The target is Profilin-3 from Dictyostelium discoideum: MTWQAYIDTNLIGSGFISAQILSSADGSSWANSNGFSVSATEAQHILSCFKDSNKASAMGITINNVKNFVLKADDKSIYAKKDAGGVVLVKTNQTILVAVYNSNLQPGAAANACEALGDYLREQGF

The starting antibody Fv, numbered sequentially along each chain, is: VH: QVQLVQSGAEVKKPGASVKVSCKGSGYTFKSYGIHWVRQAPGQRLEWIGEISPRIDDAYYNQKFKGRVTLTVDISASTAYMELSSLRSEDTAVYYCARLLYRPFLPARFDVWGQGTLVTVSS VL: DVVMTQSPLSLPVTPGEPASISCRSSQSVLIVPNLNKLNWYLQKPGQSPQLLIYGASNRASGVPDRFSGSGSGTDFTLKISRVEAEDVGVYYCMQGRQNPYTFGQGTKVEIK

All structures and effects on binding described here are computed, and none has been tested by experiment.

The first candidate makes three swaps: heavy-chain A to Q at position 58 and Y to Q at position 59, both in CDR-H2, and light-chain V to R at position 32 in CDR-L1. The starting design has no reliable placement on the target, so the old residues have no assignable contacts. The candidate is predicted to bind just as poorly. These more polar side chains leave the placement unsettled, and the start remains the running best.

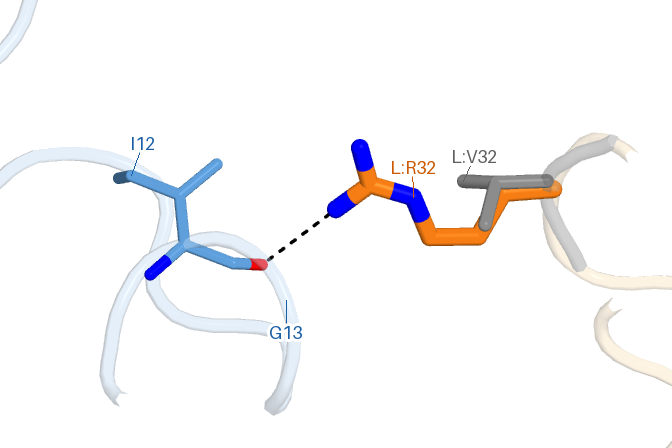
Light-chain V to R at position 32 near target I12 and G13, with the old binder laid onto the new pose, the old side chain gray, the new one orange and target residues blue. Throughout, dashed lines are the polar contacts of just the one model drawn; the text counts only contacts that most of the models share.

The next candidate combines heavy-chain F to G at position 104 in CDR-H3 with light-chain I to F at position 31 and L to I at position 35 in CDR-L1. Predicted binding is equally poor. Removing a ring from one loop and reshaping hydrophobic side chains in another yields no definite interface.

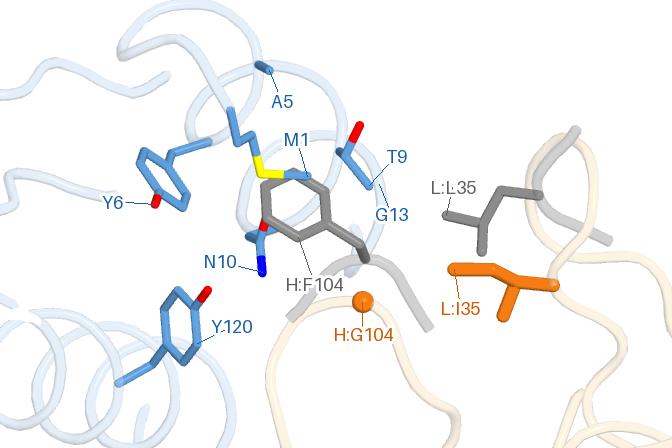
Heavy-chain F to G at position 104 and light-chain L to I at position 35, with target residues including M1, Y6, T9, G13 and Y120.

Again from the start, CDR-L1 receives light-chain L to F at position 35 and K to Y at position 37. This candidate is predicted to bind no better. With both rings added, the antibody still has no dependable position on the target.

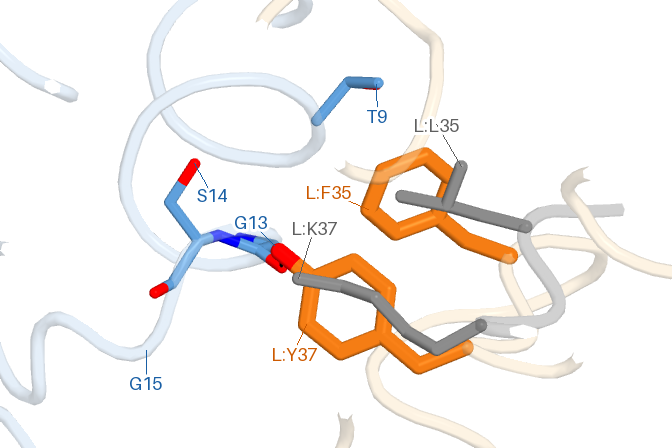
Light-chain L to F at position 35 and K to Y at position 37, with target T9, G13, S14 and G15.

Heavy-chain Y to R at position 101 trades a CDR-H3 ring for a flexible, positively charged side chain. Predicted binding stays as poor as before, and there are no trustworthy contacts to interpret.

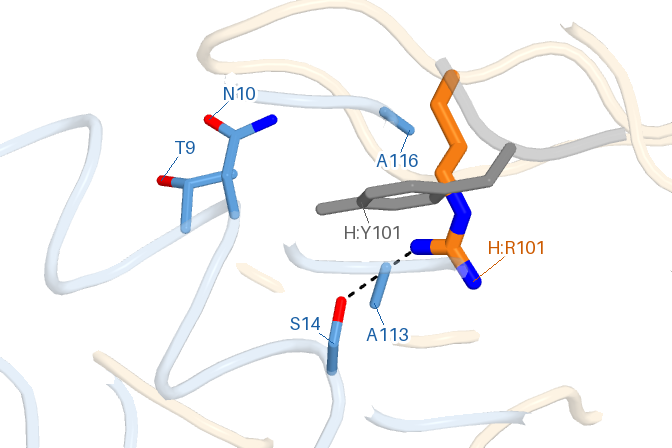
Heavy-chain Y to R at position 101, with target T9, N10, S14, A113 and A116.

Light-chain N to Y at position 99 replaces a small amide in CDR-L3 with an aromatic ring. This candidate is predicted to bind far better. The antibody now takes a well-defined position, with light-chain Y99 lying against target loop residues N104, L105 and Q106. The broad ring probably covers the leucine and its polar neighbors in a way that asparagine cannot. This becomes the running best.

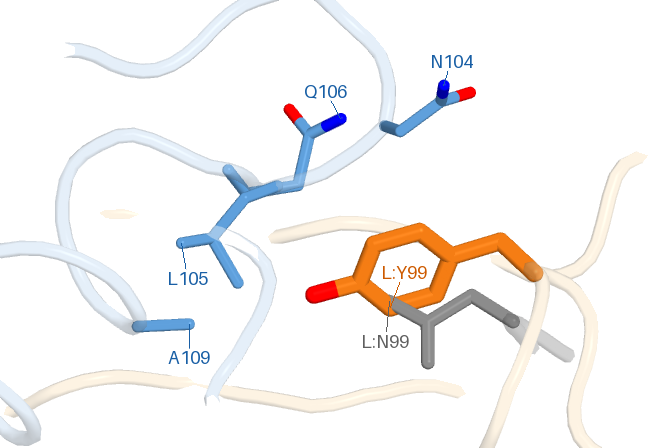
Light-chain N to Y at position 99, with target N104, L105, Q106 and A109.

On that background comes light-chain K to Y at position 37, where the lysine hydrogen-bonds to the backbone of target G13. Predicted binding is about the same. Tyrosine keeps that bond and also rests against G13, while a hydrogen bond to target N10 passes from the heavy-chain F104 backbone to heavy-chain Y101. One donor seems to stand in for another, and the swap is not kept.

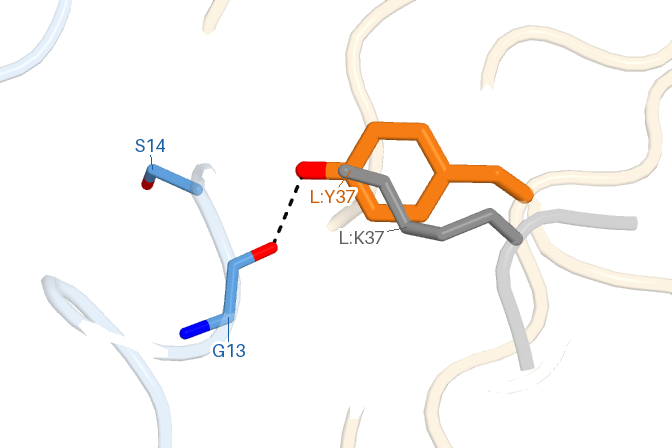
Light-chain K to Y at position 37, with target G13 and S14.

The next candidate pairs heavy-chain P to F at position 103 in CDR-H3 with light-chain Y to S at position 99. The proline touches target Y120, and the tyrosine covers target N104 to Q106. The pair is predicted to bind far worse, and the defined placement disappears. Losing the tyrosine ring is a likely cause, although replacing a rigid proline with a bulky residue may also disturb CDR-H3.

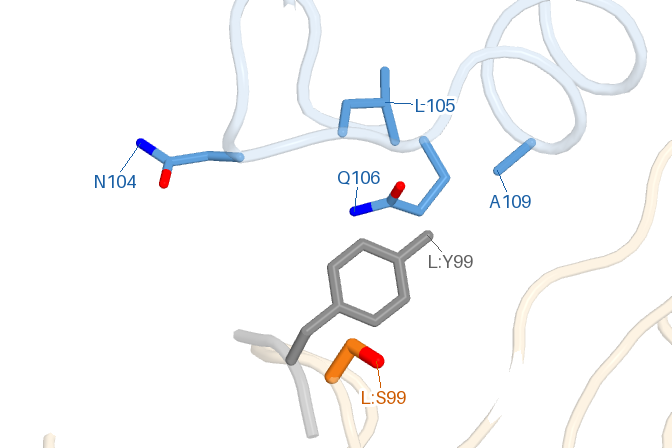
Light-chain Y to S at position 99, with target N104, L105, Q106 and A109.

Light-chain L to Y at position 35 comes together with light-chain G to N at position 96 in CDR-L3. The leucine touches target G13, while the glycine has no consistent target contact. This candidate is predicted to bind better. Light-chain Y35 reaches target T9 as well as G13, whereas light-chain N96 finds no steady partner on the target. Spanning a turn of the target helix may explain the gain, but neither swap is tested alone. Both enter the running best.

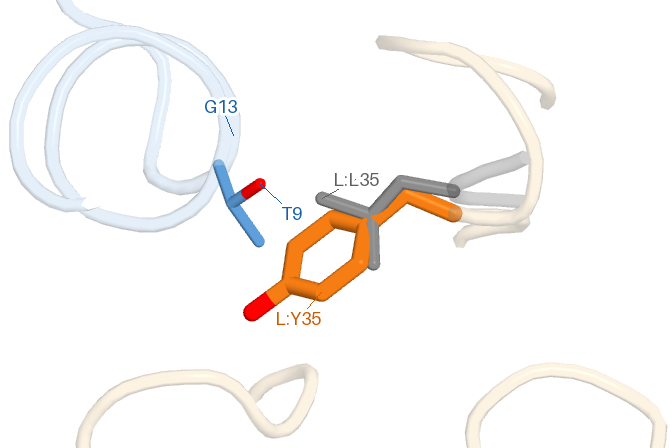
Light-chain L to Y at position 35, with target T9 and G13.

Next are heavy-chain K to I at position 30 in CDR-H1 and Y to F at position 101. The lysine only grazes target N112, and the tyrosine sits against target A113. Predicted binding hardly changes. Heavy-chain I30 stays peripheral, and F101 contacts target S14, A113 and A116. Packing on target T9, G13 and A111 loosens elsewhere, perhaps offsetting the additions. Neither swap is kept.

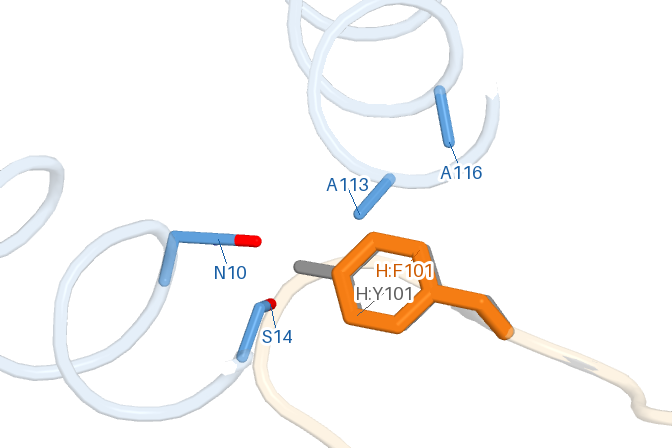
Heavy-chain Y to F at position 101, with target N10, S14, A113 and A116.

Three heavy-chain swaps follow: R to T at position 54 in CDR-H2, Y to Q at position 59 and F to V at position 104. The arginine lies against target Y79, A111 and E115 and hydrogen-bonds to N112. The tyrosine touches target Q106, and the phenylalanine sits among target M1, Y6, T9 and Y120. The result is predicted to bind far worse, with no reliable placement left. Shrinking these side chains probably removes too much packing, though their separate shares are unknown.

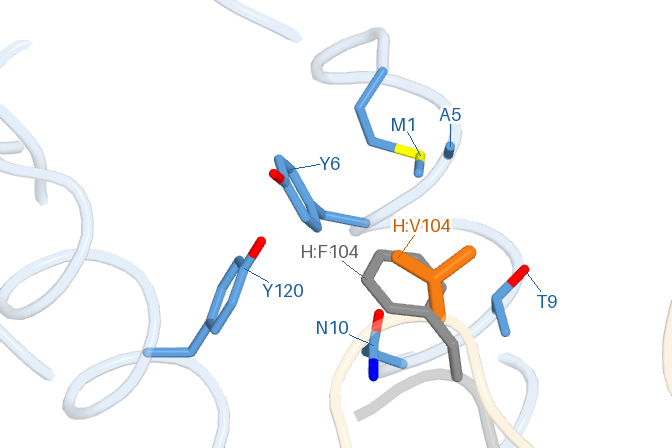
Heavy-chain F to V at position 104, with target M1, A5, Y6, T9, N10 and Y120.

Heavy-chain S to K at position 31 in CDR-H1 now accompanies heavy-chain Y to F at position 101. The serine just brushes target N112, and the tyrosine contacts target A113. The candidate is predicted to bind about as well as the running best. Heavy-chain K31 forms a salt bridge with target D119, and F101 spreads over target N10, S14, A113 and A116. Losses elsewhere, including heavy-chain F104 against target Y120, may cancel the benefit. The running best stands.

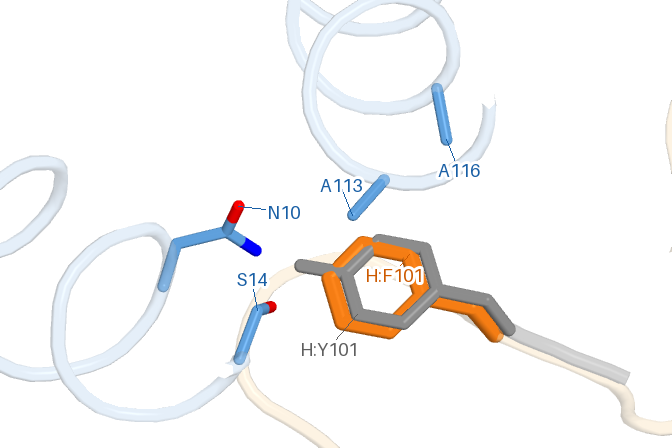
Heavy-chain Y to F at position 101, beside target N10, S14, A113 and A116.

Heavy-chain D to H at position 57 replaces a CDR-H2 residue that hydrogen-bonds to the backbone of target G108. There is little change in predicted binding. Histidine gives up the bond and leans on target P107, apparently an even trade, and the aspartate stays.

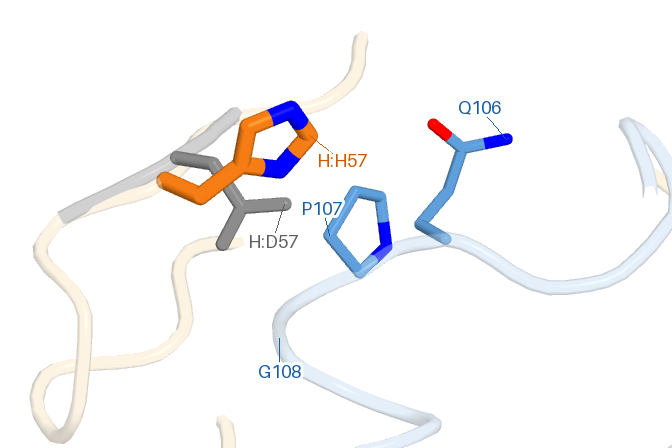
Heavy-chain D to H at position 57, with target Q106, P107 and G108.

The next swaps are light-chain V to I at position 32 and Q to Y at position 98. The valine touches target I12 and G13, while the CDR-L3 glutamine has no lasting target contact. Predicted binding is much the same. Light-chain I32 retains only target I12, and light-chain Y98 reaches target N104. These contacts do not show why the added ring brings no gain, and both swaps are dropped.

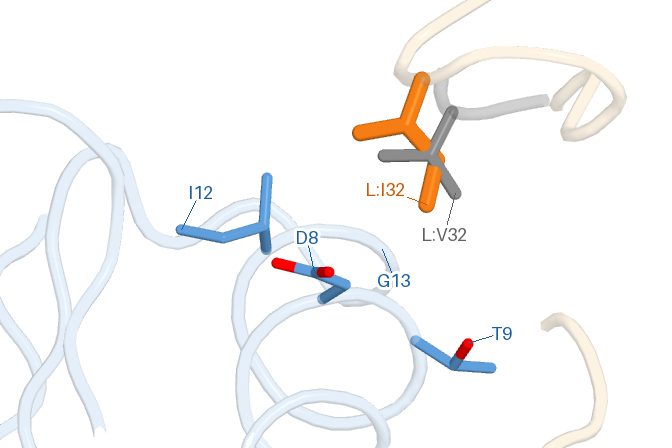
Light-chain V to I at position 32, with target D8, T9, I12 and G13.

Light-chain V to I at position 32 is then paired with light-chain Y to F at position 35. The valine covers target I12 and G13, and the tyrosine covers target T9 and G13. This candidate is predicted to bind about equally well. Both new residues preserve those contacts, suggesting that the hydroxyl at position 35 is dispensable. The running best is unchanged.

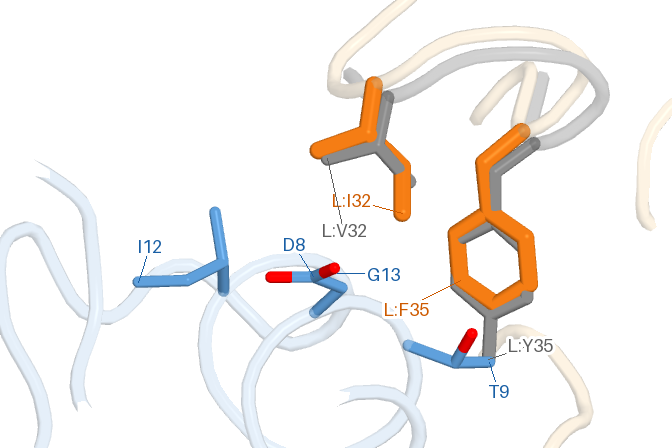
Light-chain V to I at position 32 and Y to F at position 35, with target D8, T9, I12 and G13.

Another candidate combines heavy-chain K to I at position 30 and S to K at position 31 with light-chain K to Y at position 37. The old heavy-chain residues skim target N112, and the light-chain lysine hydrogen-bonds to the target G13 backbone. The combination is predicted to bind better. Heavy-chain I30 remains marginal, heavy-chain K31 pairs with target D119, and light-chain Y37 keeps the backbone bond. Each swap has appeared before in a candidate with no gain, so the benefit may depend on placing a lysine near D119 while shedding positive charge elsewhere. All three are carried forward.

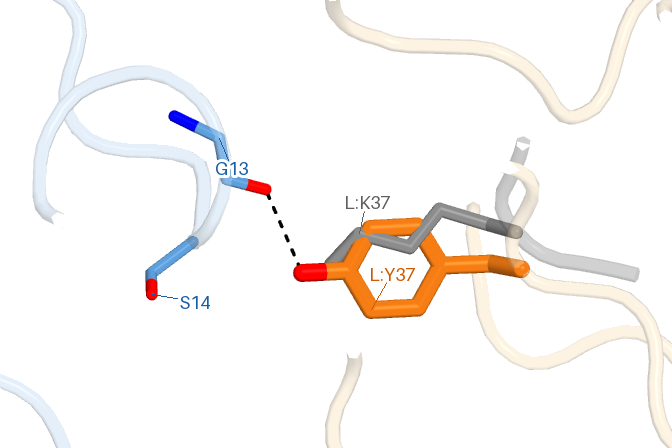
Light-chain K to Y at position 37, beside target G13 and S14.

Heavy-chain K to S at position 31 is tried with light-chain V to I at position 32 and Y to N at position 99. The old residues engage target D119, I12 and G13, and N104 to Q106, respectively. This candidate is predicted to bind far worse. The salt bridge is gone, light-chain I32 touches only target G13, and light-chain N99 scarcely reaches target Q106. Since the isoleucine is tolerated in other candidates, the missing ring is the likeliest main cause, with the lost salt bridge possibly contributing.

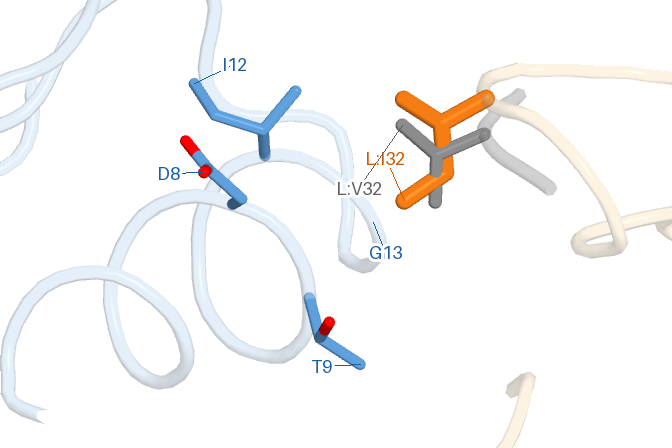
Light-chain V to I at position 32, beside target D8, T9, I12 and G13.

The overall best carries heavy-chain I30 and K31 and light-chain Y35, Y37, N96 and Y99, and is predicted to bind far better than the start: VH: QVQLVQSGAEVKKPGASVKVSCKGSGYTFIKYGIHWVRQAPGQRLEWIGEISPRIDDAYYNQKFKGRVTLTVDISASTAYMELSSLRSEDTAVYYCARLLYRPFLPARFDVWGQGTLVTVSS VL: DVVMTQSPLSLPVTPGEPASISCRSSQSVLIVPNYNYLNWYLQKPGQSPQLLIYGASNRASGVPDRFSGSGSGTDFTLKISRVEAEDVGVYYCMQNRQYPYTFGQGTKVEIK

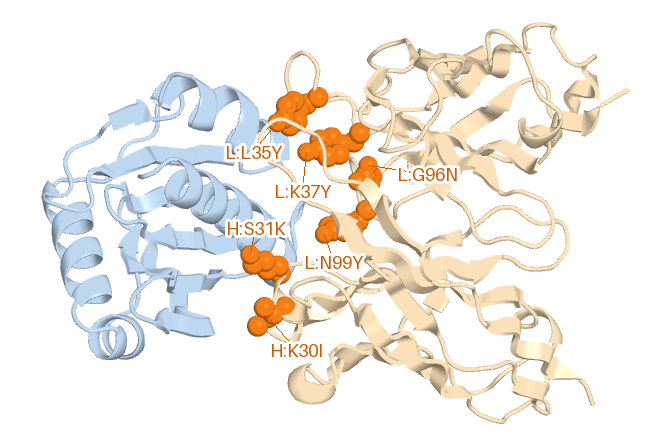
The whole final complex, with the target pale blue, the binder pale orange and side chains that differ from the start as orange spheres.

Against this target, the predictions most clearly favor tyrosine at light-chain position 99, covering the target loop from N104 to Q106. Along the target helix from T9 to G13, they favor a light chain with valine or isoleucine at position 32, an aromatic ring at 35 and a hydrogen-bond donor at 37. A lysine at heavy-chain position 31 suits target D119, although a predicted gain appears only alongside heavy-chain I30 and light-chain Y37.

The modeled interface also rests on heavy-chain R54, whose long side chain meets target Y79, N112 and E115, on heavy-chain Y59 against target Q106, and on the nonpolar heavy-chain P103 and F104 around target Y120. The predictions argue against shrinking heavy-chain R54, Y59 and F104 together, and against small polar residues at light-chain position 99. Extra contacts at one position need not improve predicted binding, especially when packing slips elsewhere.